# Editing a nanobody against a Helicobacter DeoR sensor domain protein

The target is a DeoR C-terminal sensor domain-containing protein from Helicobacter.

Target sequence, possibly one domain of the protein: MIILNHSLLETLEIKLINTKEELENTLPSDFLVIGSLELAKFAKLQGIDYAFLGDGVTKALMASSLGAKYLLCKKLVFAKQMQKIAENYLLDMKIISIIHDEKEIEEIATDGIDGVIFWNN

Starting nanobody, numbered sequentially rather than by an antibody scheme: QVQLQESGGGLVQPGGSLRLSCAASGSILSFYTMGWYRQDPGKGRELVALITISGTTEYAGSVKGRFTISRDNAKNTVYLEMSSLKPEDTAVYYCNAERKHLYFGSHEFWGQGTQVTVSS

The two are predicted to dock like this:
């Protein structure tokens, strides 16, 4: 199981990027989060890796085709749905549930989700 | 996809000067640390100069004070201005673009190289 942004492991500088200008002002060490397919395409053309934030299957599959390394899921129902699809099609993109508390890890791991990210503030 | 193309190499006398150029595709100078490396036949590539996204520069001790790395983001081009050239500066010079992340991985791109020859 992948565990991201836990203080005992490694903290991330998470940057939610909405524009090309914002992307140009990031550091290579930043953990980039992109929620639009237009910006995901731009990132791909520049060779920039990112995590995609989405809640729709079609968008998530398009983000996978545009090279997203992680899919960040707000809801566990969506993470379960995408995990089945990712395994069926052998997608390289990892499915990551957004969590706020370590207690959430056991259920998510039991459901076979690739990982979790601590991202609440 | 990121592509790098060097130019400006050639034959020069000791004490002479050359300017190498590296034309990059896209807007990559905004996202990558750019660098010049050189390689003698049968040896590994050695760092000559780096320029970060913020414009911070670093030089190998053997070229400090003689070589200058610079960038023009509008032209998406990186330069190496070489002066007081010595026979030991003879090498193939490579442009490099690098971006590293602990969880996303590392990307590194190289140009094809340009020959610099300093006649003895």
């Amino acid at each position: 199981m992948i565990i991201l942004n836990h203080s005992l492991l490694e903290t991330l500088e998470i940057k939610l990027i909405n524009t090309k200008e914002e992307l140009e002002n990031t550091l290579p060490s930043d953990f980039l989060v992109i929620g639009s397919l237009e910006l995901a395409k731009f990132a791909k053309l520049q060779g920039i890796d990112y995590a995609f934030l989405g809640d729709g299957v079609t968008k998530a599959l398009m983000a996978s085709s545009l090279g997203a390394k992680y899919l960040l899921c707000k809801k566990l129902v969506f993470a379960k749905q995408m995990q089945k699809i990712a395994e069926n099609y052998l997608l390289d993109m990892k499915i990551i549930s957004i969590i706020h508390d370590e207690k959430e890890i056991e259920e998510i791991a039991t459901d076979g989700i690739d990982g979790v990210i601590f991202w609440n503030n | 996809q990121v592509q790098l193309q060097e130019s400006g190499g050639g034959l020069v006398q000791p004490g002479g000067s050359l300017r190498l150029s590296c034309a990059a595709s896209g807007s990559i100078l905004s996202f990558y640390t750019m660098g010049w490396y050189r390689q003698d036949p049968g040896k590994g590539r050695e760092l000559v100069a780096l320029i970060t996204i913020s414009g911070t520069t670093e030089y190998a001790g053997s070229v400090k004070g003689r070589f200058t790395i610079s960038r023009d983001n509008a032209k998406n081009t990186v330069y190496l201005e070489m002066s007081s050239l010595k026979p030991e500066d003879t090498a193939v010079y490579y442009c490099n673009a690098e971006r590293k992340h602990l969880y996303f991985g590392s990307h590194e791109f190289w140009g094809q190289g340009t020959q610099v020859t300093v006649s003895s």

All structures and binding effects described here are computed, not measured.

## Design 1: Tyr32→Met

What does Tyr32→Met in CDR1 do to the binder's predicted affinity?

Prediction: It lowers it sharply. Binder Tyr32 hydrogen-bonds to the backbone of target Gln46 and Gly47, where a helix gives way to a loop. With methionine, no reliable bound arrangement emerges, plausibly because nothing replaces the tyrosine hydroxyl. The starting nanobody remains the reference, the best design so far and the basis for the next edit.

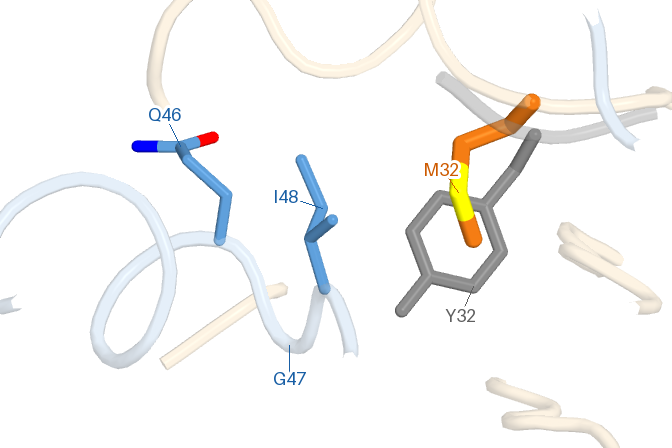
Tyr32→Met beside target Gln46, Gly47 and Ile48, with the old side chain gray, the new one orange and target residues blue. Dashes in these pictures mark polar contacts in a single prediction; the description keeps to bonds found in a majority of the models.

## Design 2: Tyr32→Lys

I would appreciate your view: is Tyr32→Lys expected to make the binder stick better?

Prediction: No, binding becomes far worse, and the binder cannot be placed with confidence. Lysine can donate hydrogen bonds, but its flexible, charged chain may be a poor substitute for a ring holding a donor against the target backbone.

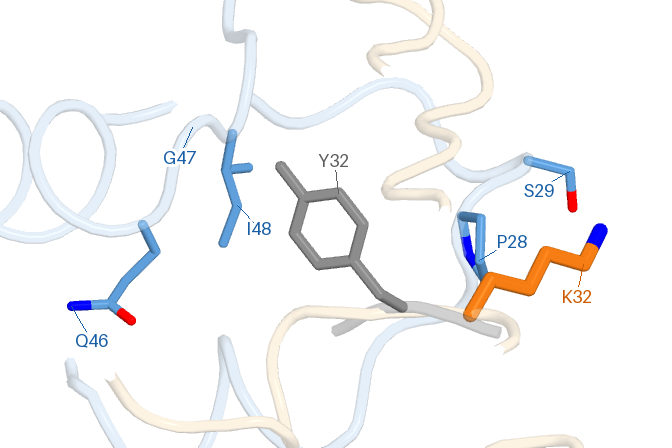
Tyr32→Lys, laid onto the earlier pose, near target Pro28, Gln46 and Gly47.

## Design 3: His107→Gln

Is it true, as my colleague thinks, that His107→Gln in CDR3 weakens modelled binding?

Prediction: Yes, greatly. Binder His107 rests against target Asp49 and hydrogen-bonds to it, whereas the glutamine variant has no dependable pose. Glutamine can also form hydrogen bonds, so polarity alone seems insufficient beside this acidic loop residue.

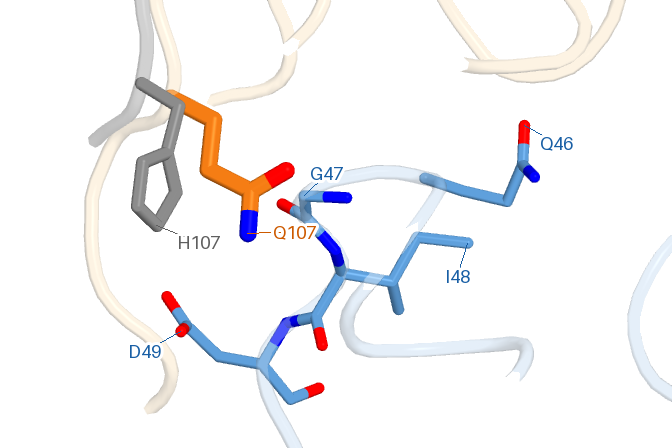
His107→Gln, laid onto the earlier pose, near target Gly47, Ile48 and Asp49.

## Design 4: Arg99→Met and Phe104→Gly

What do Arg99→Met and Phe104→Gly, both in CDR3, do to computed affinity?

Prediction: They reduce it steeply and leave the pose uncertain. In the reference, binder Arg99 lies against target Pro28 and Ile48, while binder Phe104 nestles among target Phe31, Asp49, Tyr50, Lys69 and Tyr70. Removing a ring from that aromatic patch is probably costly, but the two edits' effects cannot be separated.

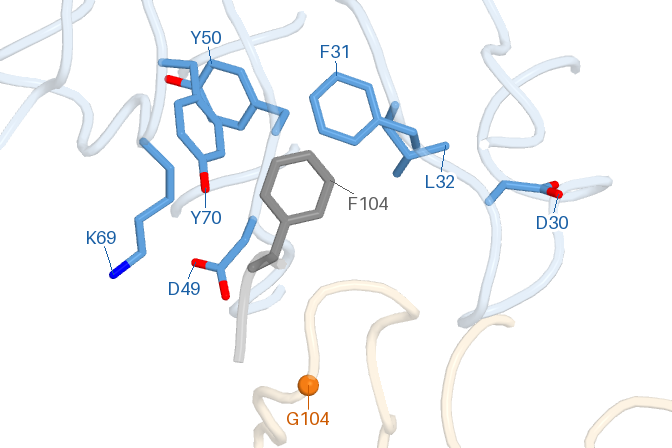
Phe104→Gly, laid onto the earlier pose, among target Phe31, Tyr50 and Tyr70.

## Design 5: His107→Asp

In your view, should we expect His107→Asp to tighten binding?

Prediction: No, binding is much weaker, and no trustworthy complex forms. The edit would put a negative charge where the binder's histidine hydrogen-bonds to target Asp49, so repulsion is a likely contributor.

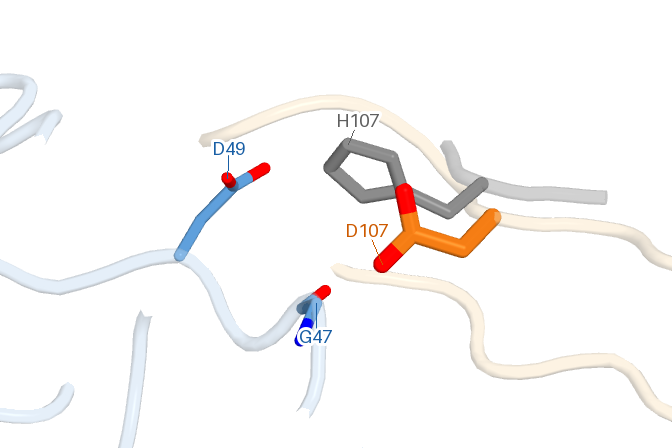
His107→Asp beside target Gly47 and Asp49.

## Design 6: His107→Arg

My colleague expects the His107→Arg variant to bind more poorly than the reference. Is that so?

Prediction: No, it binds more strongly. A salt bridge to target Asp49 replaces the histidine's hydrogen bond, and binder framework residue Val2 gains contact with target Gln46. The charge pairing apparently outweighs arginine's closeness to the positive target Lys69. This design becomes the reference.

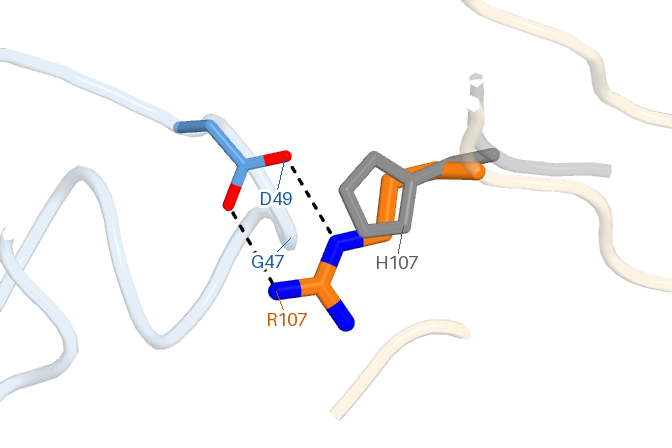
His107→Arg beside target Gly47 and Asp49.

## Design 7: Tyr32→Trp

How does Tyr32→Trp change predicted affinity?

Prediction: Affinity falls a long way, and the binder finds no convincing position. Tryptophan is aromatic and has a hydrogen-bond donor, but its bulk and geometry may keep it from meeting the backbone of target Gln46 and Gly47 as tyrosine does.

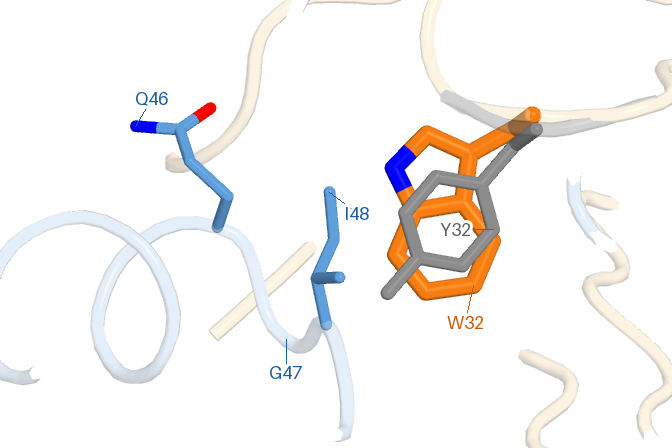
Tyr32→Trp beside target Gln46, Gly47 and Ile48.

## Design 8: Phe31→Leu

I would welcome your opinion: does Phe31→Leu in CDR1 improve the binder's modelled grip?

Prediction: No, it makes binding worse. Binder Phe31 spans target Leu23, Glu24, Phe42, Gln46 and Ile48, while leucine reaches only Glu24 and Ile48, suggesting that it underfills this site between helices. Binder Ile28 picks up contacts with target Glu24 and Gln46, but binder Val2 and Ser27 lose theirs with Gln46.

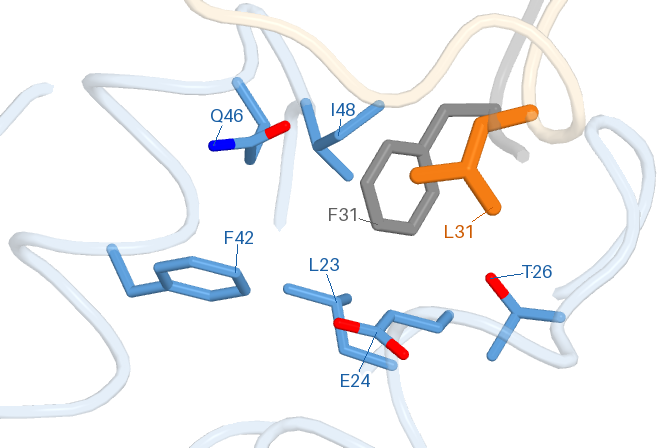
Binder Phe31→Leu among target Leu23, Glu24, Phe42, Gln46 and Ile48.

## Design 9: Tyr32→Ile

Is my colleague justified in expecting weaker binding from Tyr32→Ile?

Prediction: Yes, far weaker. Isoleucine's side chain cannot hydrogen-bond and makes no lasting target contact, and the binder shifts. Binder Arg99 gains a bond to the backbone of target Gln46, and binder Arg107 meets target Gly47. However, binder Ser27 loses its bond to target Gln46, and binder Phe31 leaves target Leu23 and Glu24. Position 32 thus seems to help seat its CDR1 neighbors.

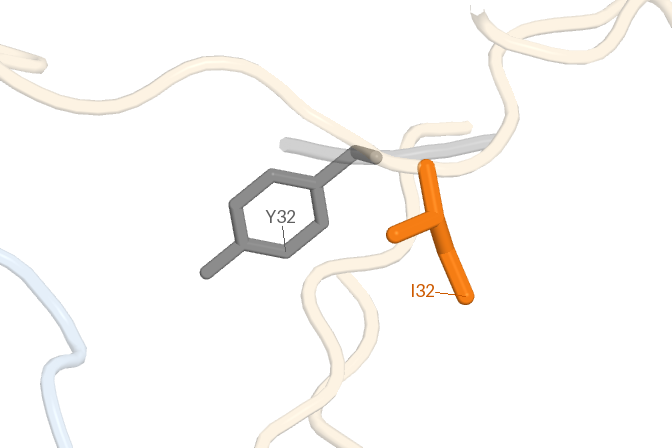
Tyr32→Ile, with the old binder laid onto the new pose and no target residue close enough to draw.

## Design 10: Ser30→Lys and Tyr32→His

What do the CDR1 edits Ser30→Lys and Tyr32→His do to computed affinity?

Prediction: Together they raise it. Binder Lys30 keeps serine's contact with target Glu24 and adds a salt bridge to it. Binder His32 preserves the hydrogen bonds to the backbone of target Gln46 and Gly47 and leans on Gly47, as binder Phe109 now does. Binder Arg107 is also no longer close to target Lys69. Neither edit can be credited alone, and both pass into the new reference.

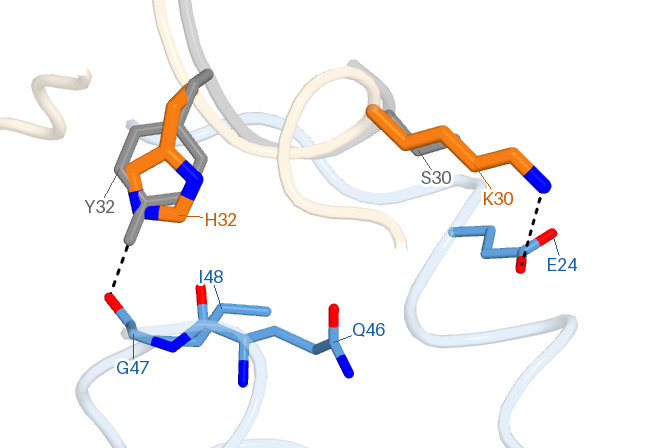
Ser30→Lys and Tyr32→His with target Glu24, Gln46, Gly47 and Ile48.

## Design 11: Tyr103→Val and Arg107→Tyr

Would you expect Tyr103→Val with Arg107→Tyr, both in CDR3, to make the binder stick better?

Prediction: No, binding weakens. Binder Val103 touches target Leu4, Leu12 and Tyr70, but the position loses its contact with target Glu10 and its backbone hydrogen bond to Tyr70. Binder Tyr107 trades the salt bridge with target Asp49 for a bond to that residue's backbone. The lost charge pair may matter, though either edit could be responsible.

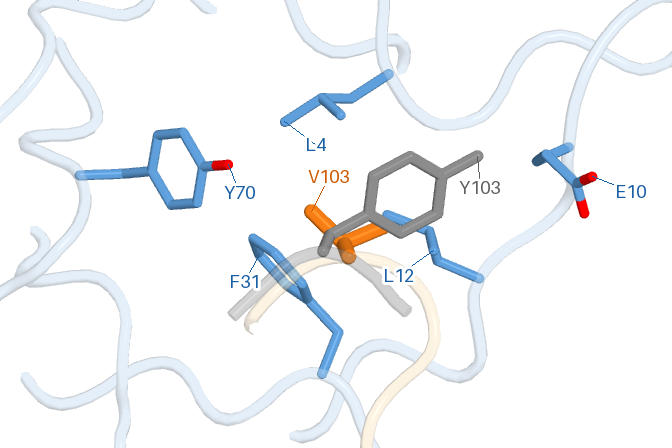
Tyr103→Val among target Leu4, Glu10, Leu12 and Tyr70.

## Design 12: Phe109→Trp

Is it true that Phe109→Trp in CDR3 gives poorer predicted binding than the reference?

Prediction: No, binding is comparable. Either ring lies against target Gly47, so the larger one appears to add little. Binder Arg107 again comes near the like charge of target Lys69. The reference keeps Phe109.

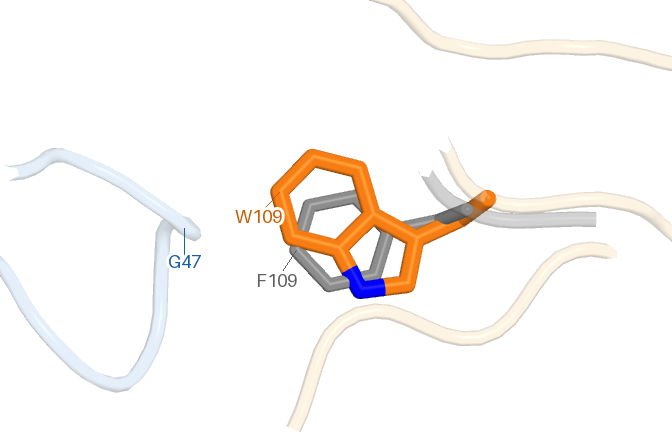
Phe109→Trp beside target Gly47.

## Design 13: Phe104→Leu and Arg107→Tyr

What happens to modelled affinity with Phe104→Leu and Arg107→Tyr?

Prediction: It drops. Binder Leu104 stays in the aromatic patch, gaining target Leu32 but losing Ala51 and Lys69. Binder Tyr107 lies along target Gly47, Ile48 and Asp49 without a salt bridge. New contacts from binder Tyr103 to target Phe31 and from binder Ser106 to target Asp49 apparently do not compensate. Both designs containing Tyr107 fare worse, but neither isolates it.

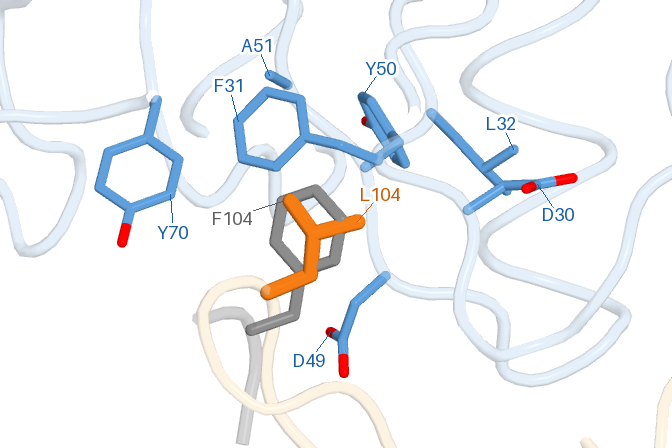
Phe104→Leu among target Phe31, Leu32, Tyr50, Ala51 and Tyr70.

## Design 14: Ile28→Pro and Tyr103→Trp

I would value your view: do Ile28→Pro in CDR1 and Tyr103→Trp in CDR3 improve computed binding?

Prediction: No, they make it far worse, with no reliable pose. In the reference, binder Ile28 touches target Gln46, and binder Tyr103 sits against target Leu4, Glu10 and Leu12. Proline might distort CDR1, or tryptophan might crowd its site; the contacts cannot settle which.

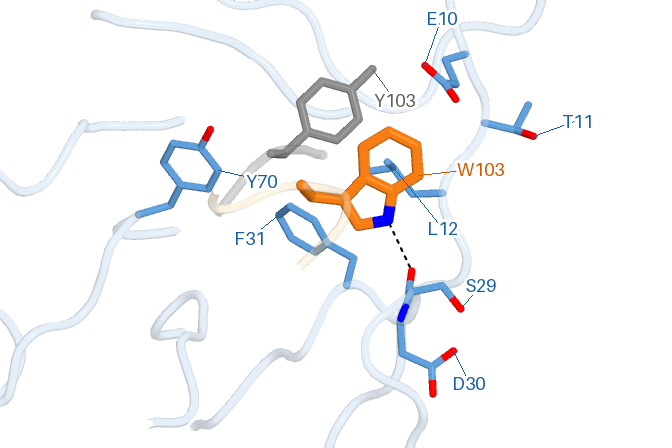
Tyr103→Trp near target Glu10, Leu12, Phe31 and Tyr70.

## Design 15: Phe31→Leu

My colleague expects Phe31→Leu to weaken a binder that now carries Lys30 and His32. Do you agree?

Prediction: Yes, and this time the loss is large. Leucine again misses target Leu23 and Phe42. Binder Lys30 and His32 lose their packing against target Glu24 and Gly47, respectively, and binder His101 loses its bond to target Ser29. Binder Ser27 and Arg99 gain hydrogen bonds, but these seem a poor exchange for the ring's hydrophobic contacts.

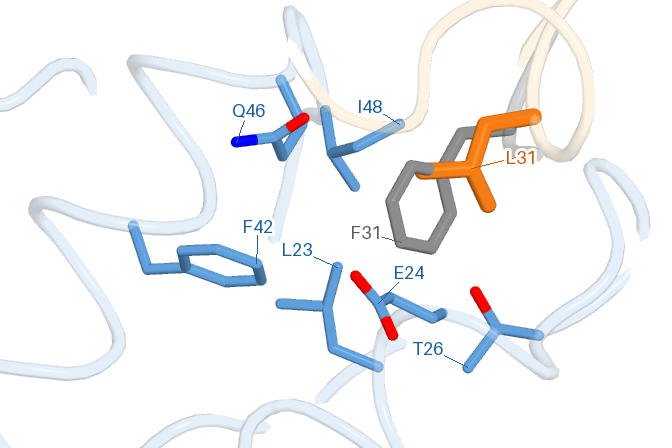
Binder Phe31→Leu with target Leu23, Glu24, Thr26, Phe42, Gln46 and Ile48.

## Design 16: Ser27→Gly and Phe31→Gly

What do Ser27→Gly and Phe31→Gly in CDR1 do to predicted affinity?

Prediction: They lower it drastically, leaving no credible bound arrangement. Binder Ser27 bonds to target Gln46 through its backbone, which glycine could in principle still do. Losing the ring that contacts target Leu23 and Phe42 is the likelier cause, given the leucine results, although added loop flexibility from either edit may contribute.

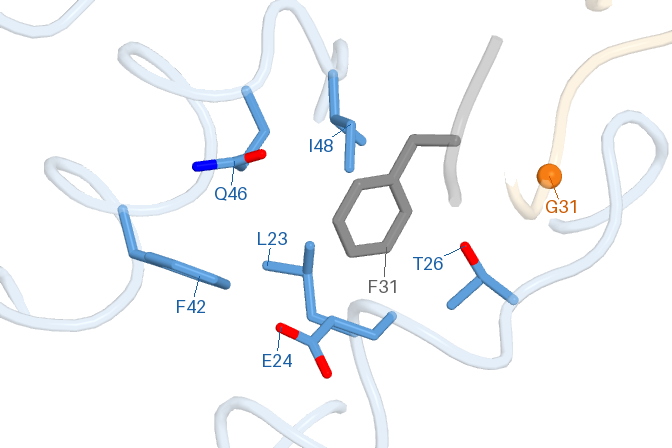
Binder Phe31→Gly among target Leu23, Glu24, Phe42, Gln46 and Ile48.

## Design 17: Tyr103→His

In your opinion, is Tyr103→His expected to make the binder hold on better?

Prediction: No, binding stays roughly where it is. Binder His103 keeps the contacts with target Leu4 and Glu10 and the backbone bond to target Tyr70. It adds a hydrogen bond to Glu10 but loses target Leu12, while binder Leu102 parts from Glu10. Gains and losses seem to cancel, and the reference keeps Tyr103.

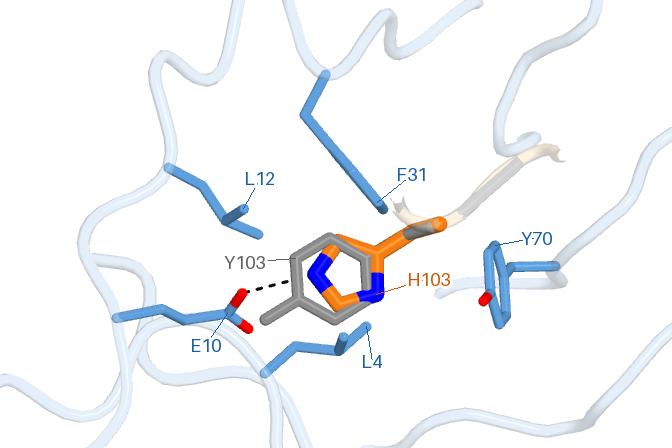
Tyr103→His among target Leu4, Glu10, Leu12 and Tyr70.

## Design 18: His101→Gln

Is it true, as my colleague thinks, that His101→Gln in CDR3 gives poorer modelled binding?

Prediction: No, binding is stronger. Binder His101 bonds to the backbone of target Ser29 and Asp30, whereas glutamine engages both the backbone and side chain of target Asp49. Binder Leu102 gains a backbone-to-backbone bond with target Pro28, and binder Tyr103 bonds to the backbone of target Thr11. This network plausibly outweighs some lost packing at binder positions 32, 102 and 103. The edit is kept.

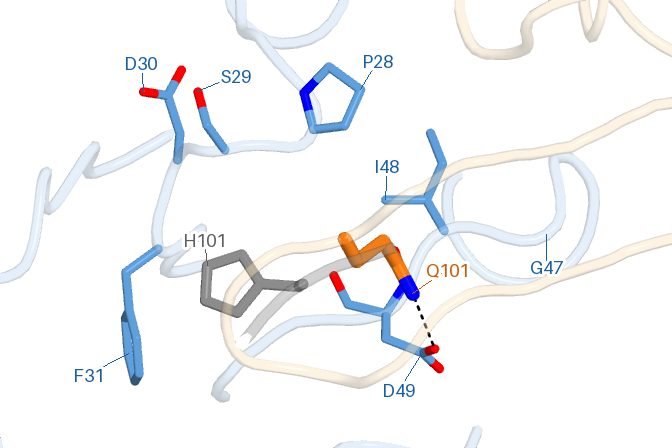
His101→Gln near target Pro28, Ser29, Asp30 and Asp49.

## Which design comes out best?

Design 18, carrying Ser30→Lys, Tyr32→His, His101→Gln and His107→Arg, is predicted to bind far better than the starting nanobody, with a confidently modelled interface.

Final sequence: QVQLQESGGGLVQPGGSLRLSCAASGSILKFHTMGWYRQDPGKGRELVALITISGTTEYAGSVKGRFTISRDNAKNTVYLEMSSLKPEDTAVYYCNAERKQLYFGSREFWGQGTQVTVSS

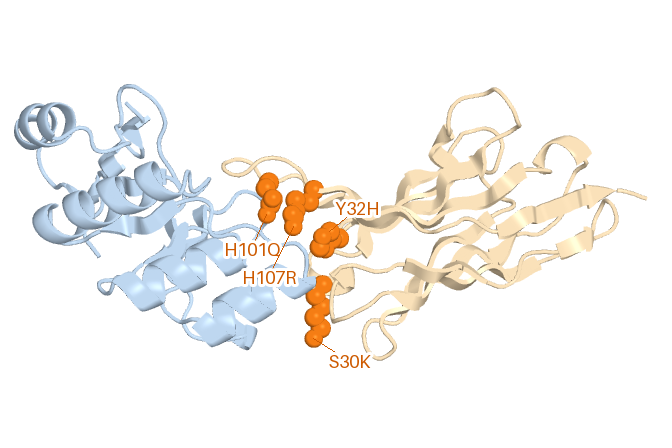
The whole final complex, with the target pale blue, the binder pale orange and side chains that differ from the start as orange spheres.

## What does this target want from a binder?

The predictions favor a binder that grips the target's Gln46 to Asp49 stretch with polar groups and covers neighboring hydrophobic patches with rings.

In CDR1, they favor phenylalanine at 31, reaching target Leu23 and Phe42, and tyrosine or histidine at 32, hydrogen-bonding to the target backbone. Lysine at 30 pairs with target Glu24, though its gain is seen only together with His32.

In CDR3, they favor arginine at 107 and glutamine at 101, both engaging target Asp49. Binder Phe104 covers the patch around target Phe31, Tyr50 and Tyr70 and seems worth keeping, although it is never edited alone. Histidine at 103 and tryptophan at 109 are tolerated without benefit.

The predictions argue against shrinking binder Phe31, against methionine, lysine, isoleucine or tryptophan at 32, and against glutamine, aspartate and possibly tyrosine at 107.